An exposed proline sits in a loop of ribosomal protein bL21 from Burkholderia mallei, just ahead of a run of alternating acidic residues. An antibody Fv is modelled against this patch, with its light chain (LC) over the proline and its heavy chain (HC) further along the acidic stretch.

Target sequence: MYAVIKTGGKQYKVAVGEKLKVEQIPADIDAEITLDQVLAVGEGESIQFGTPLVSGASVKATVVSHGRHAKVTIFKMRRRKHYQKHGGHRQNYTELRIDAINA

Starting Fv: VH: EVQLLESGGGLVQPGGSLRLSCAASGFTFSEYHMSWVRQAPGKGLEWVSSIWYSGSTTYYADSVKGRFTISRDNSKNTLYLQMNSLRAEDTAVYYCARLAHYVDGGRPSEYVWGQGTTVTVSS VL: QAVLTQPASLSASPGASASLTCTLRSGLDVDFYAIYWYQQKPGSPPQYLLRYWSDSYKQQGSGVPSRFSGSKDASANAGILLISGLQSEDEADYYCMILTDDGQVFGGGTKLTVL

Modelled complex:
Amino acid sequence: MYAVIKTGGKQYKVAVGEKLKVEQIPADIDAEITLDQVLAVGEGESIQFGTPLVSGASVKATVVSHGRHAKVTIFKMRRRKHYQKHGGHRQNYTELRIDAINA
Amino acid sequence: EVQLLESGGGLVQPGGSLRLSCAASGFTFSEYHMSWVRQAPGKGLEWVSSIWYSGSTTYYADSVKGRFTISRDNSKNTLYLQMNSLRAEDTAVYYCARLAHYVDGGRPSEYVWGQGTTVTVSS
Amino acid sequence: QAVLTQPASLSASPGASASLTCTLRSGLDVDFYAIYWYQQKPGSPPQYLLRYWSDSYKQQGSGVPSRFSGSKDASANAGILLISGLQSEDEADYYCMILTDDGQVFGGGTKLTVL
Repeated sequence: MYAVIKTGGKQYKVAVGEKLKVEQIPADIDAEITLDQVLAVGEGESIQFGTPLVSGASVKATVVSHGRHAKVTIFKMRRRKHYQKHGGHRQNYTELRIDAINA
Repeated sequence: EVQLLESGGGLVQPGGSLRLSCAASGFTFSEYHMSWVRQAPGKGLEWVSSIWYSGSTTYYADSVKGRFTISRDNSKNTLYLQMNSLRAEDTAVYYCARLAHYVDGGRPSEYVWGQGTTVTVSS
Repeated sequence: QAVLTQPASLSASPGASASLTCTLRSGLDVDFYAIYWYQQKPGSPPQYLLRYWSDSYKQQGSGVPSRFSGSKDASANAGILLISGLQSEDEADYYCMILTDDGQVFGGGTKLTVL
């Protein structure tokens, strides 16, 4: 069984036991959170799509950590000079472990 | 009213053992993470150990790893701290503390402290 | 290097404001933690004051006056407890705390004197 969830403006396909990094959710480490923006739930060949959300579906997750993504450096190589793209913003993330999918 | 009542403190020689208990009432004990925090005479607060609401996960300060064991009995609403190989630096008031509810935002998560139990490790 | 650093003491006048800082060591980022604050008066256990992650994720302790508030100074990598309208009863030790993946961490505490 898997679910497609939306959090922080992005979609993620998740299954129980998986870890994922999402847009930061202000919650303490070890807290359980409920992700209720469930767009689809699937099992085998069966898929239930929401309109836009699957009614009554939710995903339970535990906060594992918080961090910031590595700064992305874009190289534009020239024979005489090396340069980096400026102005990349680091995005804060929350790492979650998926504990349950309730459909 | 939420209450935490510690017991089991006392005077013990170095190398000795004590078991602390914390009786909880006024809330659903099995839904809260719990911890032990200690305070040596005239010193600040020092975290000792924490345990998840279910008892499945435990954490220990480096200063007590291998010597102390935190546990809970959710059927008796009781938190425990088994303290072995006690040292003079373990002398402190030991507080039982209720942390936040395990579900973020699911219930009021006011942190609550007990009155403490005194452990003195002295020859 | 201590994980959380608090000044050992702070003095302020009645009616003024006090700003108590809780600085995280390098390698930690204040944006990743709720900062918990506790008050302790002599002979008593600590009392929960509040926690602050952001203006949209914060909690005031039961019965804690609104003149106690939390904030963060990201440039200093610090949590802040603001006590406005200081009263003599605010004279106490104040501890900050964070929850980490290795457990809880307390600051060393600040003794606030109201003169």

Every structure and binding outcome here is computed, and none has been measured. Each variant is compared with the incumbent, the best design so far. Binder residues are marked HC or LC, and unmarked residues belong to the target. Numbering runs sequentially along each chain and follows no antibody scheme.

## LC D101T

LC Asp101, in CDR-L3, rests against the target's Ile29. With threonine here, the variant is probably a poorer predicted binder. The Ile29 contact survives, but HC Trp52 loses its packing against Asp30, as does LC Trp53 against Pro26. Those losses may outweigh new contacts elsewhere.

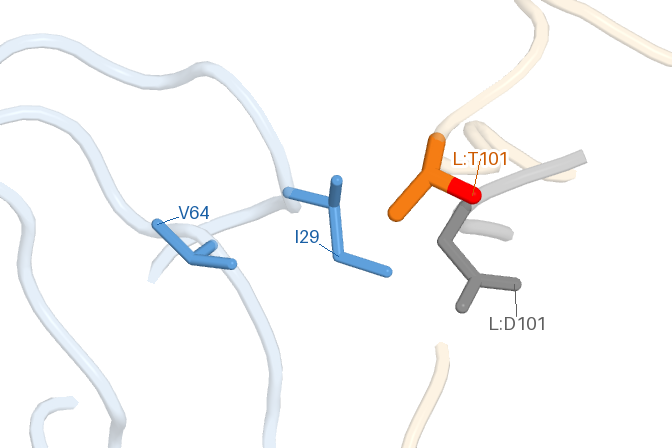
LC D101T, with the old side chain in gray, the new one in orange, and target residues Ile29 and Val64 in blue. Throughout, dashed lines are the polar contacts of just the one model drawn; the text follows the consensus of the predictions, so the two can differ.

## LC W53R

In CDR-L2, LC Trp53 lies across Gln24, Pro26, Ala27 and His66. Arginine makes this a far poorer predicted binder. The variant cannot be placed reliably on the target, so its contacts are uncertain. A flexible, charged side chain is plausibly a bad substitute for a broad ring spanning loop and strand.

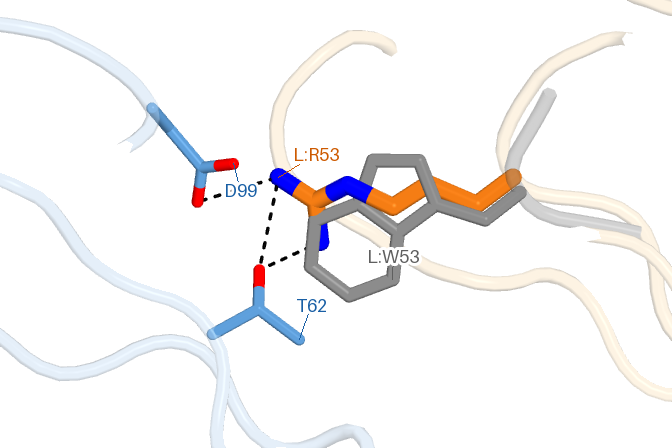
LC W53R with Thr62 and Asp99, the old binder superimposed on the new pose.

## HC D104F

HC Asp104, in CDR-H3, forms a backbone-to-backbone hydrogen bond with Glu32. The phenylalanine variant is a far better predicted binder and becomes the incumbent. The backbone bond remains, while the ring settles against Ile25, Pro26, Ala27 and Ile33. The gain could come from covering this nonpolar patch, from removing a negative charge beside Glu32, or from both.

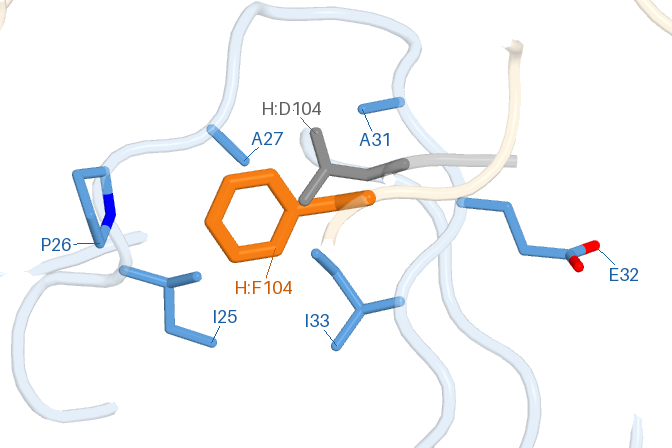
HC D104F among Ile25, Pro26, Ala27, Glu32 and Ile33.

## LC L99I

LC Leu99 of CDR-L3 leans on Asp28. Its isomer isoleucine gives a better predicted binder, and the substitution is carried forward. Asp28 is still the partner, so the contacts do not explain the gain. Branching closer to the backbone might improve the local fit.

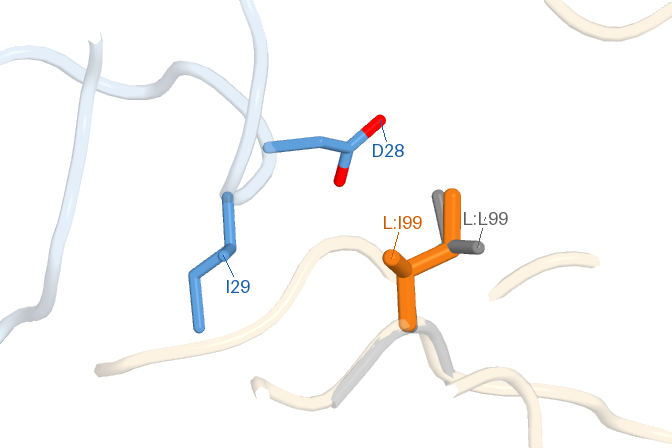
LC L99I beside Asp28 and Ile29.

## HC H33K

In the incumbent, HC His33 of CDR-H1 hydrogen-bonds to the backbone of Asp30. Lysine yields a poorer predicted binder. It keeps that bond, but HC Trp52 loses its hydrogen bond to Asp30 and its contact with Thr62, and HC Tyr59 no longer presses against Asp30. The longer side chain seems to unsettle its aromatic neighbours.

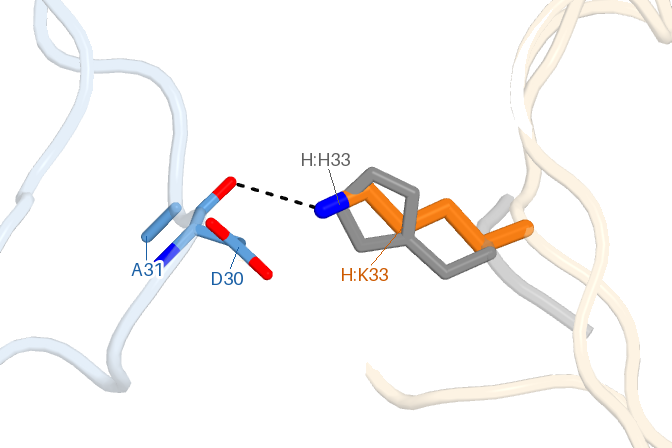
HC H33K next to Asp30 and Ala31.

## HC W52N

HC Trp52, in CDR-H2, hydrogen-bonds to Asp30 and lies against both it and Thr62. The design is a poorer predicted binder with asparagine. The small amide finds no lasting partner on the target, and Asp30 also loses its backbone bond to HC His33 and its packing with HC Tyr59. A general loosening around Asp30 may be responsible.

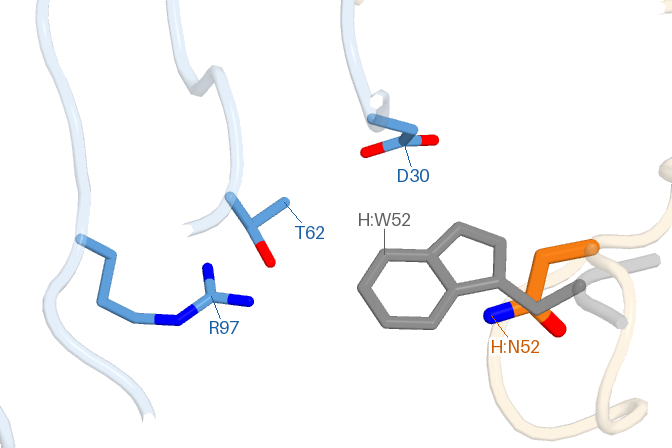
HC W52N with Asp30, Thr62 and Arg97.

## HC F104I

HC Phe104 covers Ile25, Pro26, Ala27 and Ile33 while its backbone pairs with Glu32. Swapping in isoleucine gives a comparable predicted binder, and phenylalanine stays. Isoleucine reaches only Ile25 and Ile33, and HC Tyr102 trades its Glu32 contacts for Ala27. An aromatic ring appears to be optional here.

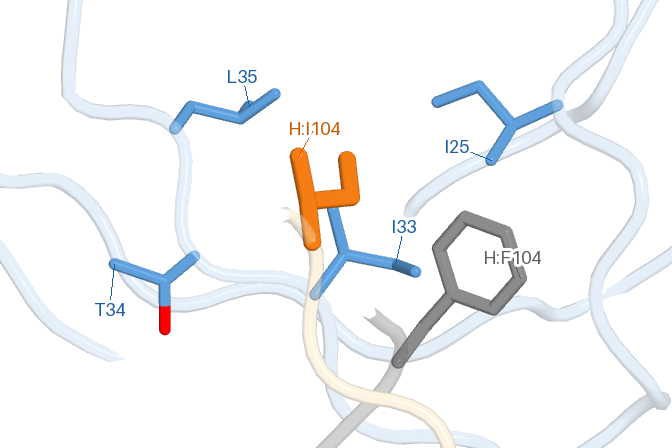
HC F104I with Ile25, Ile33, Thr34 and Leu35, the old binder overlaid on the new pose.

## LC Y36R

LC Tyr36, in CDR-L1, sits against Asp28 and hydrogen-bonds to it. The arginine variant is a poorer predicted binder, even though it forms a salt bridge with Asp28. CDR-H3 contacts shift as well: HC His101 takes over from HC Tyr102 at Glu32, and HC Phe104 leaves Pro26. The charge pair probably cannot repay the lost ring packing and this rearrangement.

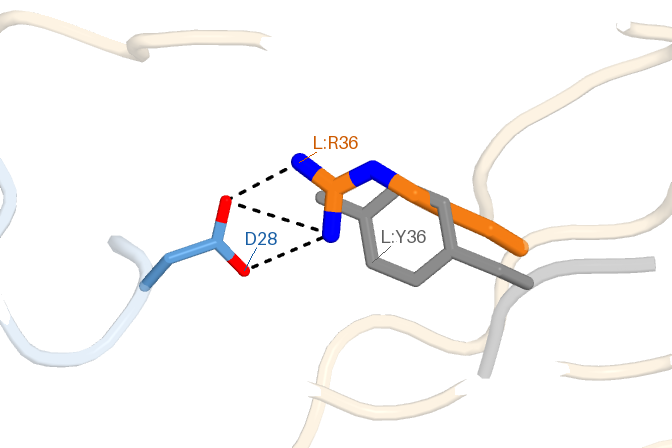
LC Y36R beside Asp28.

## LC F32L

LC Phe32 of CDR-L1 lies along the strand formed by His66, Gly67 and Arg68. A poorer predicted binder results from leucine. It touches all three residues and Asn92, but the hydrogen bonds from LC Asp31 to Gln24 and from HC His33 to Asp30 disappear. Glycine leaves the strand's backbone exposed, and a flat ring may suit that surface better than a branched chain.

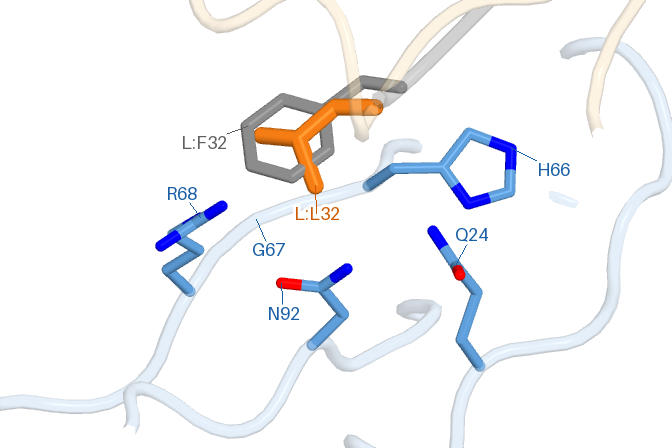
LC F32L with Gln24, His66, Gly67, Arg68 and Asn92.

## LC A34Y

LC Ala34, also in CDR-L1, only grazes Asp28. Tyrosine produces a better predicted binder, which takes over as incumbent. It hydrogen-bonds to the backbone of Pro26 and lies along Pro26, Ala27 and Asp28. The likely benefit is engaging a loop that a methyl group can hardly reach.

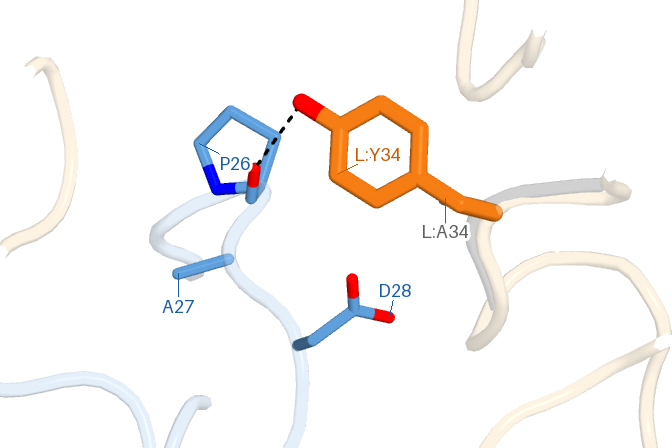
LC A34Y alongside Pro26, Ala27 and Asp28.

## HC F104S

This substitution replaces the HC Phe104 ring over Ile25, Pro26, Ala27 and Ile33 with serine. As a predicted binder the variant is about level with the incumbent, which is retained. Serine hydrogen-bonds to Glu32 and Thr34, while HC Tyr102 picks up Asp28 and Asp30 and LC Tyr34 lets go of Pro26. Since phenylalanine, isoleucine and serine all serve, the earlier large gain may owe most to removing aspartate's charge.

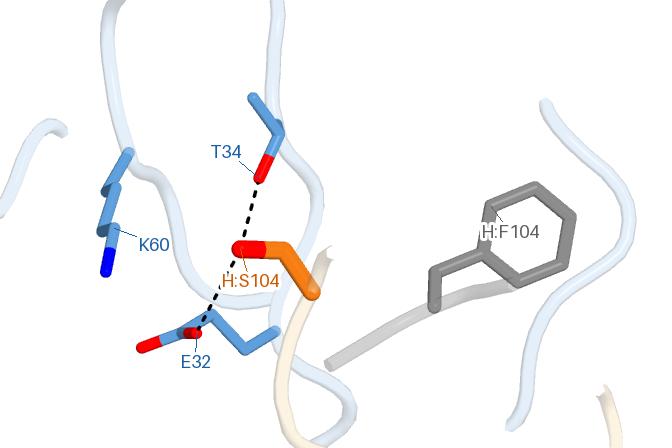
HC F104S with Glu32, Thr34 and Lys60, the old binder aligned to the new pose.

## HC W52S

Serine now replaces HC Trp52, the partner of Asp30 and Thr62. The result is neither a better nor a poorer predicted binder, and tryptophan is kept. Like asparagine, serine makes no persistent target contact and costs the HC His33 hydrogen bond. However, HC Tyr59 stays packed against Asp30. That may explain the different outcome, though the incumbent has also changed in between.

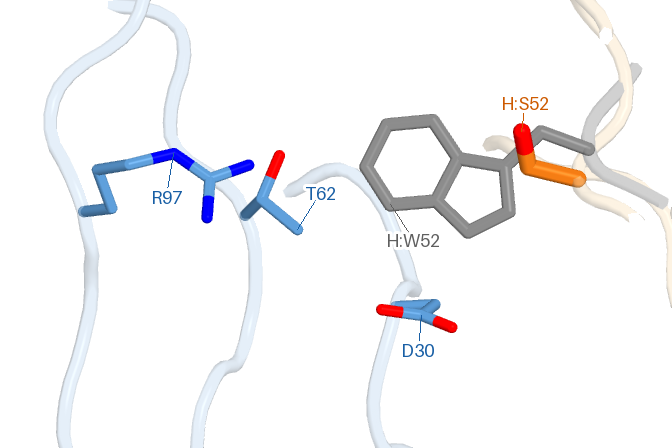
HC W52S with Asp30, Thr62 and Arg97.

## LC Y34N

LC Tyr34 spans Pro26 to Asp28 and bonds to the Pro26 backbone. With asparagine, the design is a similar predicted binder, so the incumbent stands. The shorter side chain gives up Pro26 and Ala27 but touches Asp28 and hydrogen-bonds to it, which apparently compensates.

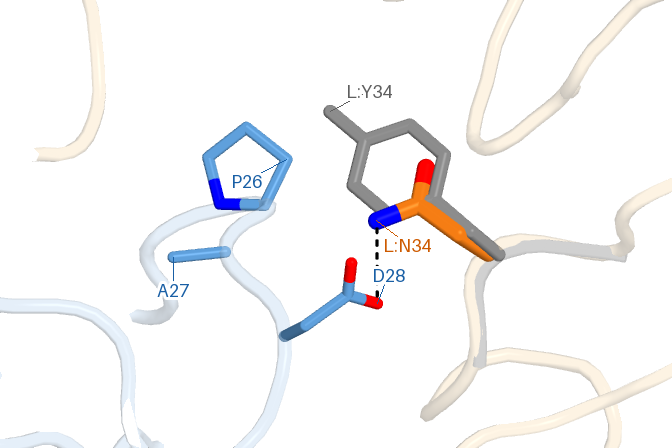
LC Y34N near Pro26, Ala27 and Asp28.

## LC Y34W

Here a larger ring replaces LC Tyr34 against Pro26, Ala27 and Asp28. Tryptophan makes a roughly equivalent predicted binder and is not adopted. It preserves the backbone hydrogen bond and the packing with Pro26 and Asp28, and LC Arg51 gains a salt bridge to Asp28. All three replacements for alanine make firm contact with Asp28, which may be what counts.

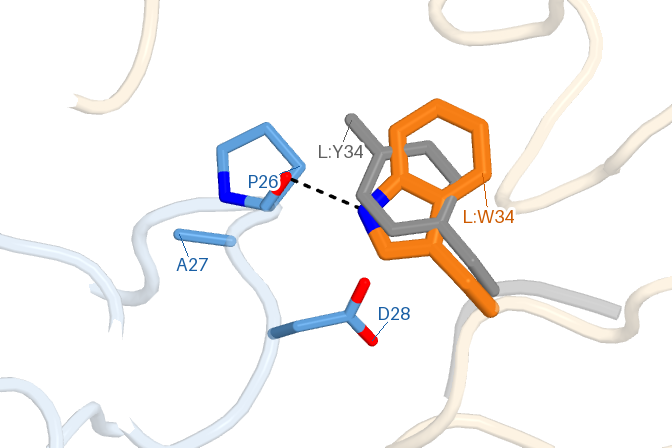
LC Y34W beside Pro26, Ala27 and Asp28.

## HC H33K with LC Tyr34 present

HC His33, still bonded to the Asp30 backbone, is again changed to lysine. Once more the variant is a poorer predicted binder. Lysine holds the bond and rests against Asp30, but HC Trp52 and HC Tyr59 both lose their hydrogen bonds to that residue. The repeat supports the idea that lysine disturbs this cluster.

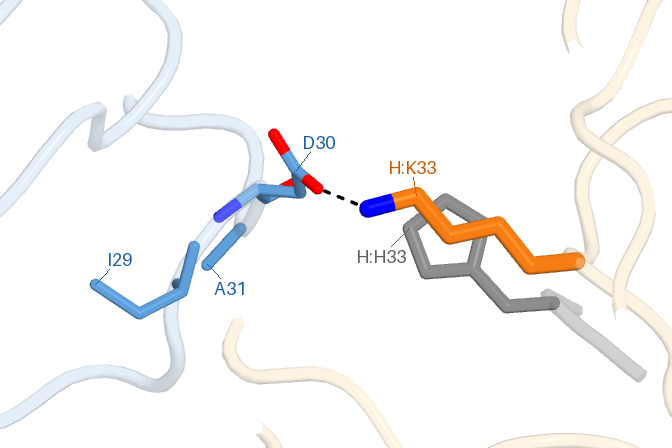
HC H33K with Ile29, Asp30 and Ala31.

## HC W52K

Lysine takes the place of HC Trp52 against Asp30 and Thr62. This is probably a poorer predicted binder. Lysine touches Asp30 and forms a salt bridge with it, yet the HC His33 bond and HC Tyr59 packing are lost, as they are with asparagine. Keeping the neighbours in place may matter more than pairing charges.

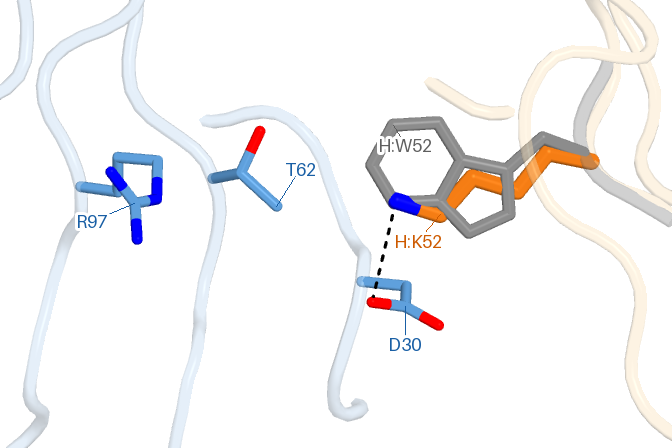
HC W52K with Asp30, Thr62 and Arg97.

## What the target wants

The best design carries HC D104F and LC A34Y/L99I, and it is a far better predicted binder than the start.

Final Fv: VH: EVQLLESGGGLVQPGGSLRLSCAASGFTFSEYHMSWVRQAPGKGLEWVSSIWYSGSTTYYADSVKGRFTISRDNSKNTLYLQMNSLRAEDTAVYYCARLAHYVFGGRPSEYVWGQGTTVTVSS VL: QAVLTQPASLSASPGASASLTCTLRSGLDVDFYYIYWYQQKPGSPPQYLLRYWSDSYKQQGSGVPSRFSGSKDASANAGILLISGLQSEDEADYYCMIITDDGQVFGGGTKLTVL

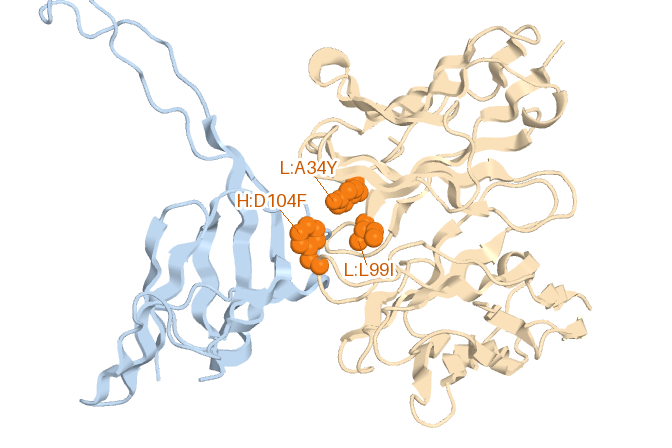
The whole final complex, with the target in pale blue, the binder in pale orange and the substituted side chains as orange spheres.

On the light chain, the predictions favor aromatic rings: LC Trp53 across Pro26 and His66, LC Phe32 over Gly67, and LC Tyr36 at Asp28. LC position 34 does best with enough reach to engage Asp28, whether from tyrosine, tryptophan or asparagine. Isoleucine is preferred to leucine at LC position 99, and LC Asp101 is probably worth keeping. LC Asp29 and LC Asp31 form modelled salt bridges with Arg68, though no variant tests them.

On the heavy chain, the predictions favor an uncharged residue at HC position 104, large or small, beside Glu32. Around Asp30 they favor HC His33 and an undisturbed HC Tyr59, with tryptophan or serine at HC position 52 rather than asparagine.

They argue against aspartate at HC position 104, arginine in place of LC Trp53, and adding positive charge simply because the site is acidic. None of the lysines or arginines tried beside Asp28 or Asp30 improves predicted binding, even when a salt bridge forms.